# Mutations in a minibinder against a CdiI immunity protein

The target is a CdiI immunity protein domain-containing protein, modelled with this sequence: MGASIFFRRDETIEKPEDRLTSAFIHSSYWDALGDLLDAVFLPDYPQLHEIIKSEEGEYLKFYSFIELDKADFNHAVKLIRDYIAKQQNPTKWQQMANVVWEDVAKPYIIQDKRYQPD

The starting binder has 91 residues: MSEEEKLEKAINNVQYLFYLKMKEFLKKIEKSKSKDDKLNKKYGKYPDNPAEALKKLIELLKKRVDDSPATKKAYNNFKEFAEKIIKELEQ

The site spans target strands bearing Ser4, Phe6, Leu20, Ser22, Phe24, Phe62 and Ser64, a loop bearing Ile66 and Glu67, and a helix bearing Glu55, Glu56, Tyr59 and Leu60. Binder helix 1 lies across the strands, while binder helix 4 meets the target helix. All structures and changes in binding described here are computed, not measured.

## Step 1: Asn13→Lys and Ile85→Lys

In helix 1, binder Asn13 touches target Leu20 and hydrogen-bonds to Ser22; Ile85, in helix 4, makes no steady contact. With both mutations, predicted binding rises sharply, and this variant becomes the baseline.

Lys13 lies against target Phe6 and Leu20 and hydrogen-bonds to the Glu17 backbone, while Lys85 forms a salt bridge with target Glu55. Lysine's long stem and charged tip plausibly suit both places, though their contributions cannot be separated.

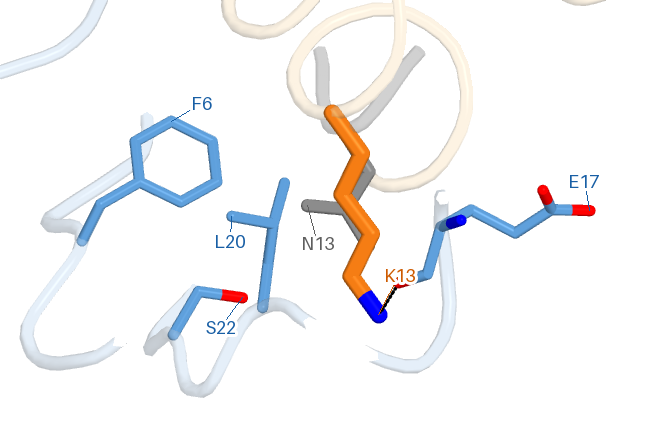
Asn13→Lys, with the old side chain gray, the new one orange, and target Phe6, Glu17, Leu20 and Ser22 blue. Dashes in these pictures mark polar contacts in a single prediction; a bond that most other predictions lack is treated as absent in the text.

## Step 2: Tyr16→Ala and Lys85→Arg

Binder Tyr16, in helix 1, nestles among target Phe6, Leu20, Phe62, Ser64 and Ile66 and hydrogen-bonds to Ser64; Lys85 pairs with target Glu55. Were the binder to take on both mutations, the predicted result would be a large loss of binding.

Ala16 reaches only target Phe6 and Phe62, and Arg85 pairs with target Glu56. Since a salt bridge survives, the missing tyrosine is the likelier cause.

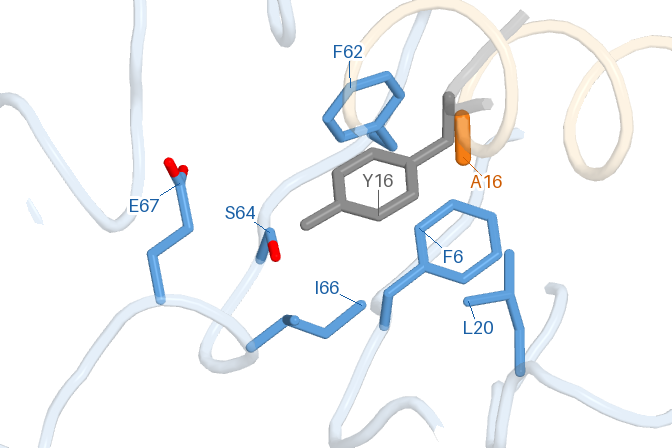
Tyr16→Ala among target Phe6, Leu20, Phe62, Ser64 and Ile66.

## Step 3: Tyr16→Asn and Glu88→Asp

Binder Tyr16 fills that largely hydrophobic pocket, and Glu88, in helix 4, sits near the like-charged target Glu55. The affinity prediction is a steep decline from the baseline.

No reliable bound structure emerges. Asparagine is probably too small and polar to replace the ring.

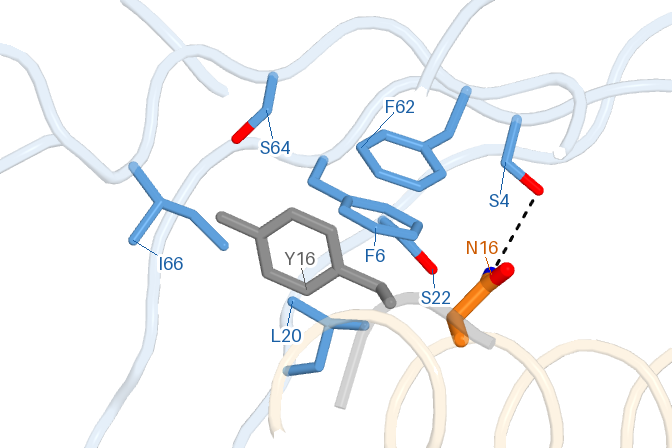
Tyr16→Asn with target Phe6, Leu20, Phe62 and Ser64.

## Step 4: Tyr16→Glu and Leu17→Tyr

Next to the pocket-filling Tyr16, binder Leu17 rests on target Pro16 and Leu20. Swapping in glutamate and tyrosine is expected to leave a far weaker binder.

Its placement is uncertain, but burying a negative charge among hydrophobic residues would be costly.

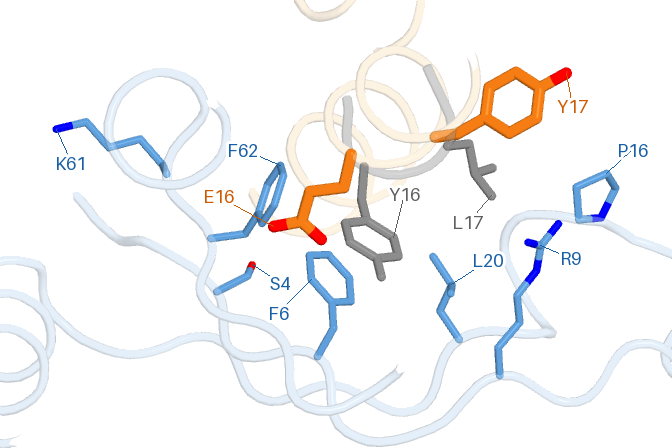
Tyr16→Glu and Leu17→Tyr, laid onto the baseline pose, near target Phe6, Pro16, Leu20 and Phe62.

## Step 5: Glu5→Leu and Gln15→Phe

In helix 1, binder Glu5 touches target Phe24, while Gln15 touches target Leu60 and hydrogen-bonds to its backbone. After both mutations, the binder shows a large loss in predicted affinity.

The new contacts are unresolved. Phenylalanine cannot supply the glutamine's hydrogen bond, which may contribute.

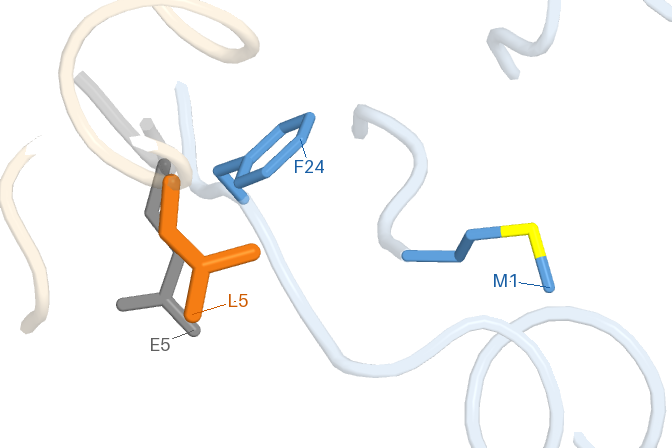
Glu5→Leu beside target Met1 and Phe24.

## Step 6: Asn12→Asp and Leu17→Pro

Binder Asn12 hydrogen-bonds to target Ser4, and Leu17 contacts target Pro16 and Leu20. When this pair is tried, modelled binding drops steeply.

The complex has no dependable geometry. Proline lacks a backbone amide hydrogen and may distort helix 1, leaving the aspartate's effect unknown.

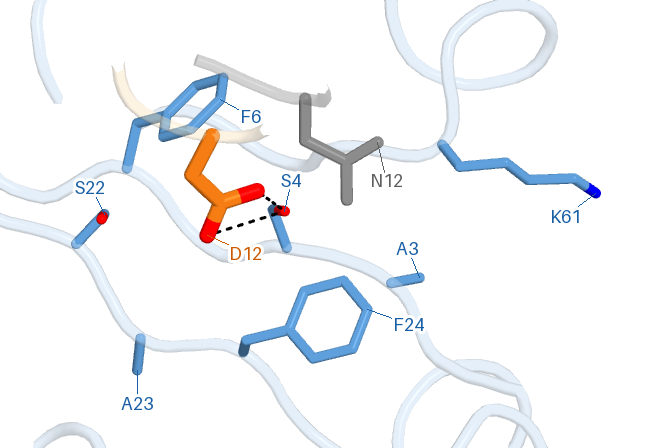
Asn12→Asp near target Ala3, Ser4, Phe24 and Lys61.

## Step 7: Lys9→Arg and Asn40→Lys

Binder Lys9, in helix 1, leans on target Phe24; Asn40, in helix 2, has no lasting target contact. Were both replaced, predicted binding would be about unchanged, so neither mutation is kept.

Arg9 still touches target Phe24 and adds hydrogen bonds to the Ser22 side chain and backbone, while Lys40 remains unengaged. The new bonds may merely replace bonds to water.

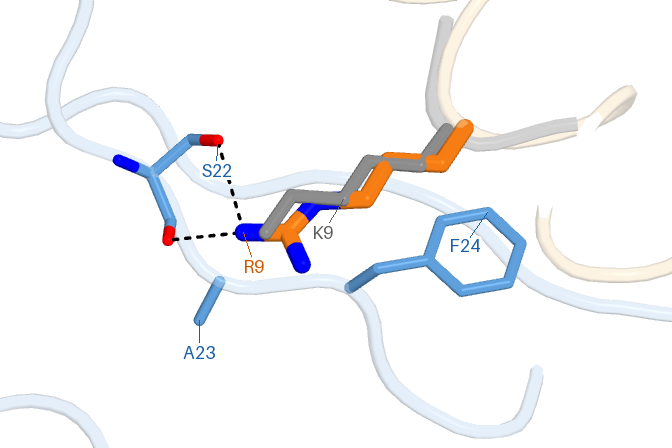
Lys9→Arg beside target Ser22, Ala23 and Phe24.

## Step 8: Glu8→Arg and Lys85→Glu

Binder Glu8, in helix 1, touches target Phe24, and Lys85 pairs with target Glu55. For these two charge reversals, computed affinity falls far below the baseline.

Although the binder cannot be placed with confidence, Glu85 would presumably turn attraction to target Glu55 into repulsion. Arg8 may also contribute.

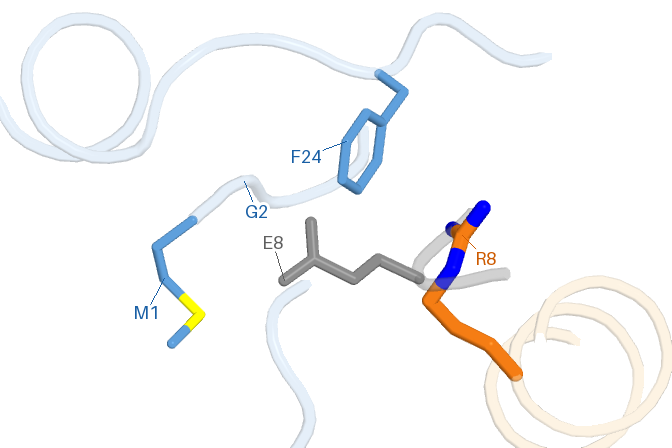
Glu8→Arg, laid onto the baseline pose, with target Met1, Gly2 and Phe24.

## Step 9: Tyr16→His and Tyr19→Phe

Binder Tyr16 occupies the pocket, and Tyr19, a helical turn away, contacts target Glu56 and Phe62. Swapping in histidine and phenylalanine is predicted to weaken binding greatly.

No trustworthy pose results. The smaller, more polar histidine may fill the pocket poorly, though the lost Tyr19 hydroxyl could matter too.

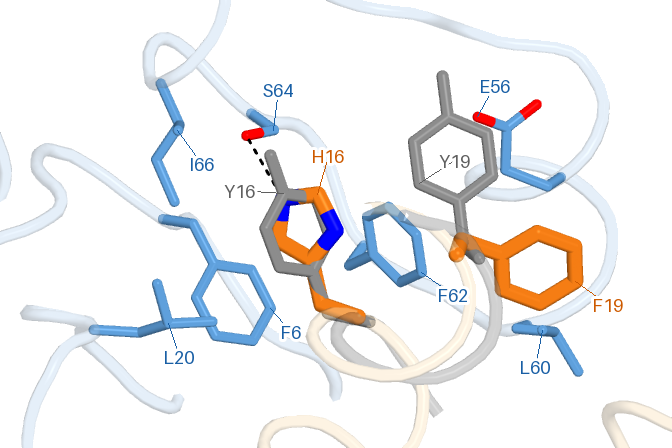
Tyr16→His and Tyr19→Phe with target Phe6, Glu56, Phe62 and Ser64.

## Step 10: Lys9→Glu and Tyr16→Asp

Binder Lys9 meets target Phe24, and Tyr16 reaches through the pocket to target Ser64. After both turn acidic, the binder shows a large loss in computed affinity.

The bound arrangement is unclear, but a short, charged aspartate seems ill suited to the pocket.

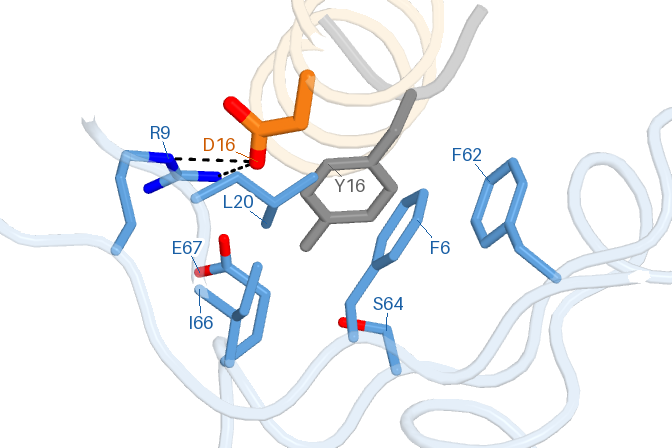
Tyr16→Asp among target Phe6, Leu20, Phe62, Ser64 and Ile66.

## Step 11: Asn12→Glu and Tyr16→Ile

Binder Asn12 and Tyr16 hydrogen-bond to target Ser4 and Ser64, respectively. With both replaced, binding drops sharply, according to the model.

The interface cannot be modelled reliably. Isoleucine is hydrophobic but lacks tyrosine's reach and hydroxyl, a possible cost alongside the new charge at position 12.

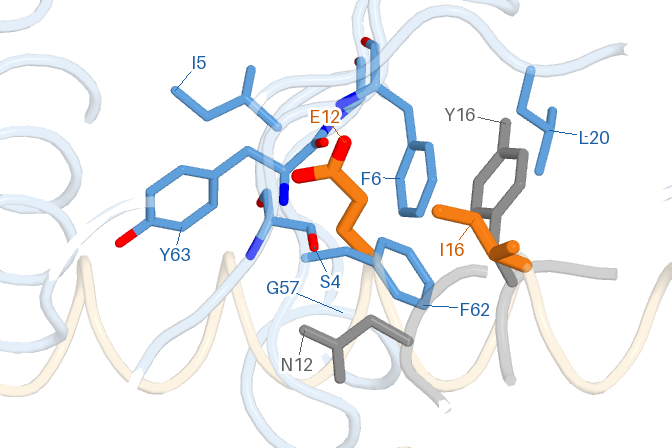
Tyr16→Ile and Asn12→Glu, laid onto the baseline pose, near target Ser4, Phe6, Phe62 and Ser64.

## Step 12: Leu17→Trp and Asn77→Met

Binder Leu17 sits against target Pro16 and Leu20, while Asn77, in helix 4, grazes target Tyr59 and Leu60. Were the binder to adopt both mutations, a large loss of binding would be expected.

There are no dependable contacts to explain this, although tryptophan may be too bulky here.

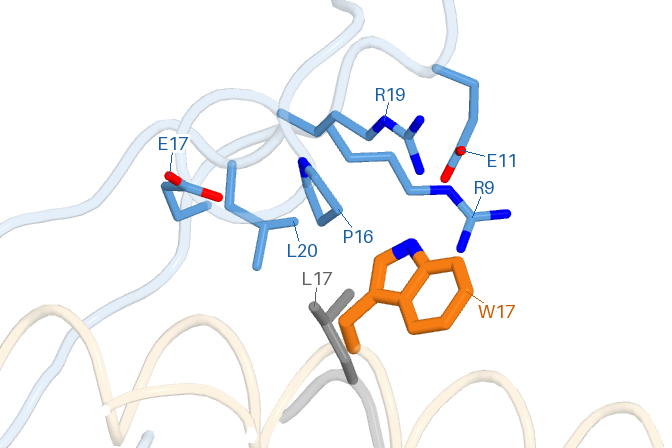
Leu17→Trp near target Arg9, Pro16, Glu17 and Leu20.

## Step 13: Lys9→Ala and Asn12→His

Binder Lys9 touches target Phe24, and Asn12 touches and hydrogen-bonds to target Ser4. The affinity prediction is an improvement, and this variant becomes the baseline.

Ala9 still meets target Phe24. His12 keeps the bond to target Ser4 and adds contacts with Ala3, Phe24 and Lys61, while binder Phe81 and Lys85 settle against target Glu55. The ring's broader packing is a plausible reason, though Ala9 may share the credit.

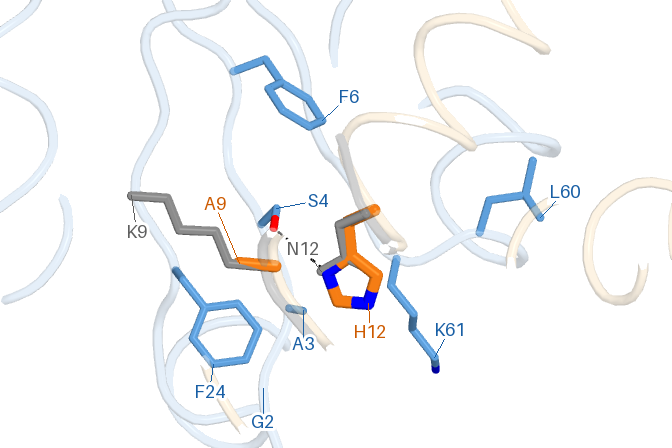
Asn12→His and Lys9→Ala with target Ala3, Ser4, Phe24 and Lys61.

## Step 14: Glu8→Arg and Gln15→Val

Binder Glu8 now touches target Met1 and Phe24 and hydrogen-bonds to the Gly2 backbone; Gln15 bonds to the target Leu60 backbone. Swapping in arginine and valine leaves a far weaker binder in the prediction.

Arg8 retains only target Phe24, and Val15 touches target Leu60 without bonding. Binder Lys13, Met22 and Lys23 also lose packing. The vanished backbone bonds may have helped seat helix 1.

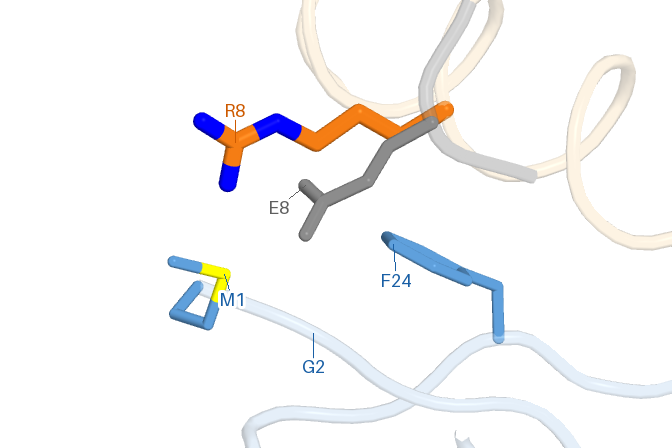
Glu8→Arg beside target Met1, Gly2 and Phe24.

## Step 15: His12→Lys and Gln15→Tyr

Binder His12 contacts target Ala3, Ser4, Phe24 and Lys61, and Gln15 holds the target Leu60 backbone. After both mutations, predicted affinity lies far below the baseline.

The pose is doubtful. Lysine may be repelled by target Lys61, and tyrosine is unlikely to reproduce glutamine's bonding geometry.

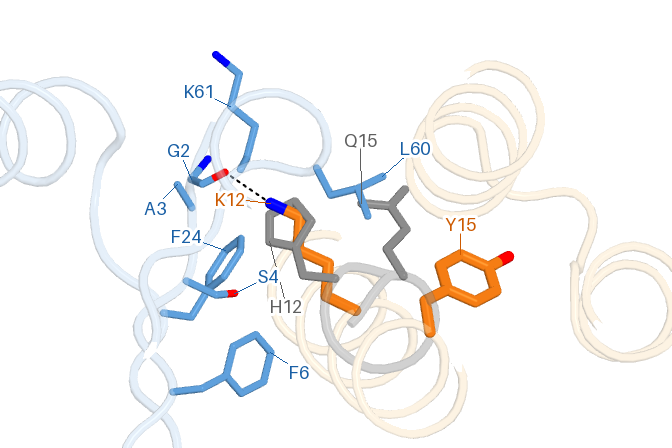
His12→Lys and Gln15→Tyr with target Ser4, Phe24, Leu60 and Lys61.

## Step 16: His12→Lys and Tyr16→Asn

Binder His12 and Tyr16 lay their rings on the target strands, bonding to Ser4 and Ser64. When these mutations are tried together, modelled binding falls heavily.

The binder adopts a different pose, with Lys12 touching only target Phe24 and Asn16 only target Leu20. This suggests that one or both rings fix the helix in place.

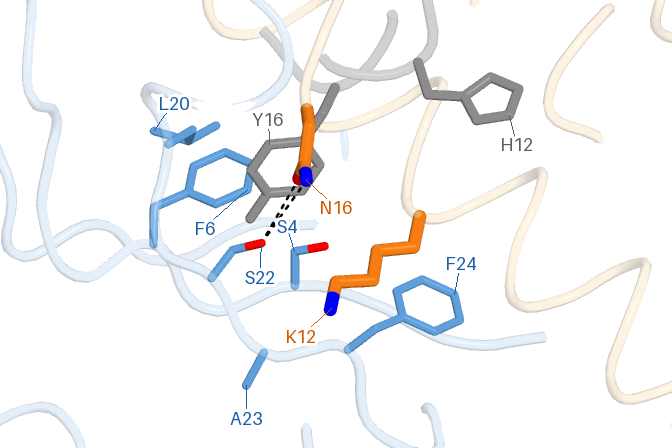
Tyr16→Asn and His12→Lys, with the old binder laid onto the new pose, near target Ser4, Phe6, Leu20 and Phe24.

## Step 17: Gln15→Arg and Phe78→Ile

Binder Gln15 touches and bonds to target Leu60, which Phe78 in helix 4 only brushes. Were both mutated, the predicted result would be a loss of binding.

Arg15 preserves the backbone bond, and binder Ile78, Tyr19 and Phe81 gain packing against target Leu60. However, binder Met1, Lys13 and Leu20 lose contact with target Phe24, Phe6 and Glu67, respectively, which may outweigh the local gains.

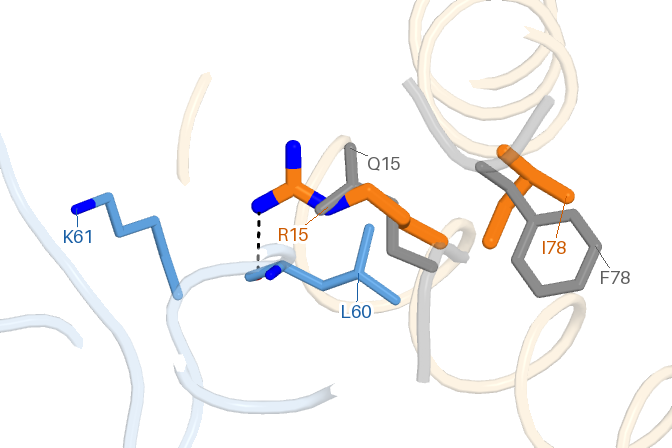
Gln15→Arg and Phe78→Ile beside target Leu60 and Lys61.

## Step 18: Glu8→Asp and Leu17→Met

Binder Glu8 engages target Met1, Gly2 and Phe24, and Leu17 touches target Pro16, Glu17 and Leu20. Computed affinity shows no real departure from the baseline, which is retained.

Asp8 keeps only target Phe24, Met17 skims target Arg9 and Leu20, and binder Lys13 regains a hydrogen bond to the target Glu17 backbone. That bond may compensate, or the lost contacts may matter little.

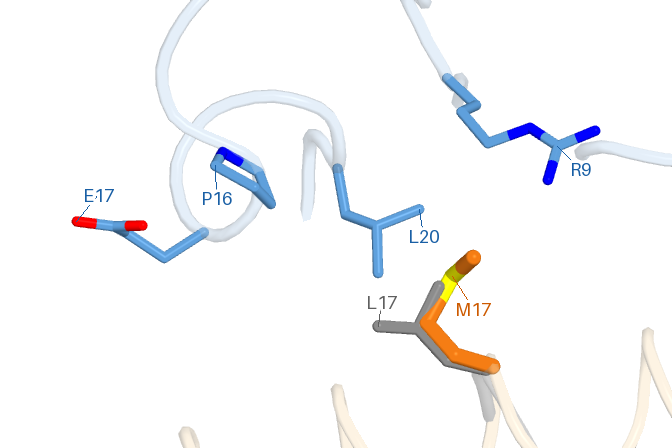
Leu17→Met near target Arg9, Pro16, Glu17 and Leu20.

## Step 19: Glu80→Ser and Phe81→Asn

In helix 4, binder Glu80 touches and hydrogen-bonds to target Tyr59, while Phe81 covers target Glu55, Glu56 and Tyr59. Swapping in serine and asparagine is expected to leave a much weaker binder.

Ser80 keeps the hydrogen bond, but Asn81 reaches only target Tyr59, and binder Lys85 loses its packing and salt bridge with target Glu55. The smaller side chains probably loosen helix 4 from the target.

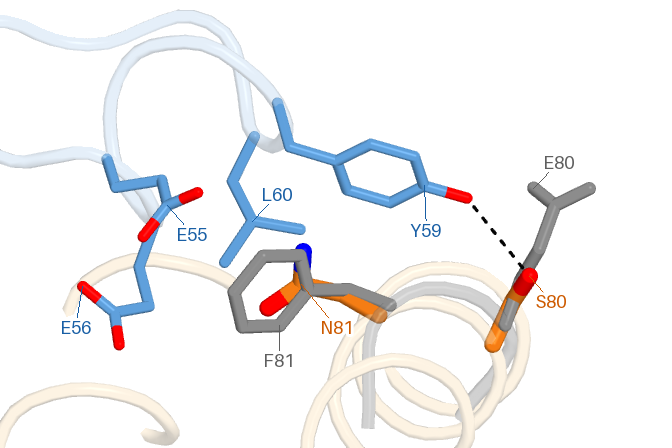
Phe81→Asn and Glu80→Ser with target Glu55, Glu56, Tyr59 and Leu60.

## Asn13→Lys, Ile85→Lys, Lys9→Ala and Asn12→His together

The best design combines steps 1 and 13. It is predicted to bind far better than the start, with a confidently modelled interface.

Its sequence is: MSEEEKLEAAIHKVQYLFYLKMKEFLKKIEKSKSKDDKLNKKYGKYPDNPAEALKKLIELLKKRVDDSPATKKAYNNFKEFAEKKIKELEQ

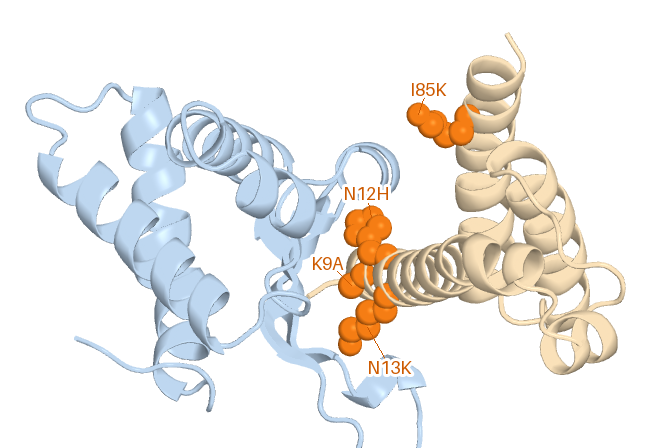
The whole final complex, with the target pale blue, the binder pale orange and the side chains that differ from the start as orange spheres.

On binder helix 1, the predictions favor Tyr16, whose ring sits among target Phe6, Leu20, Phe62 and Ile66 and whose hydroxyl can reach Ser64. Every variant replacing it fares far worse, though always with a second mutation. They also favor histidine at 12 by target Ser4, lysine at 13 over target Phe6 and Leu20, and glutamine at 15 for the target Leu60 backbone. Binder Tyr19 on target Phe62 and Lys23, paired with target Glu67, extend this face. On helix 4, they favor a large ring at 81 and a positive charge at 85, facing target Glu55.

In the pairs tested, the predictions tolerate alanine or arginine at 9, aspartate at 8 and methionine at 17. They disfavor variants with arginine at 8, charged residues at 12, proline or large aromatics at 17, small polar residues at 80 and 81, or an acid at 85. Because no mutation is tested alone, each of these preferences remains an inference.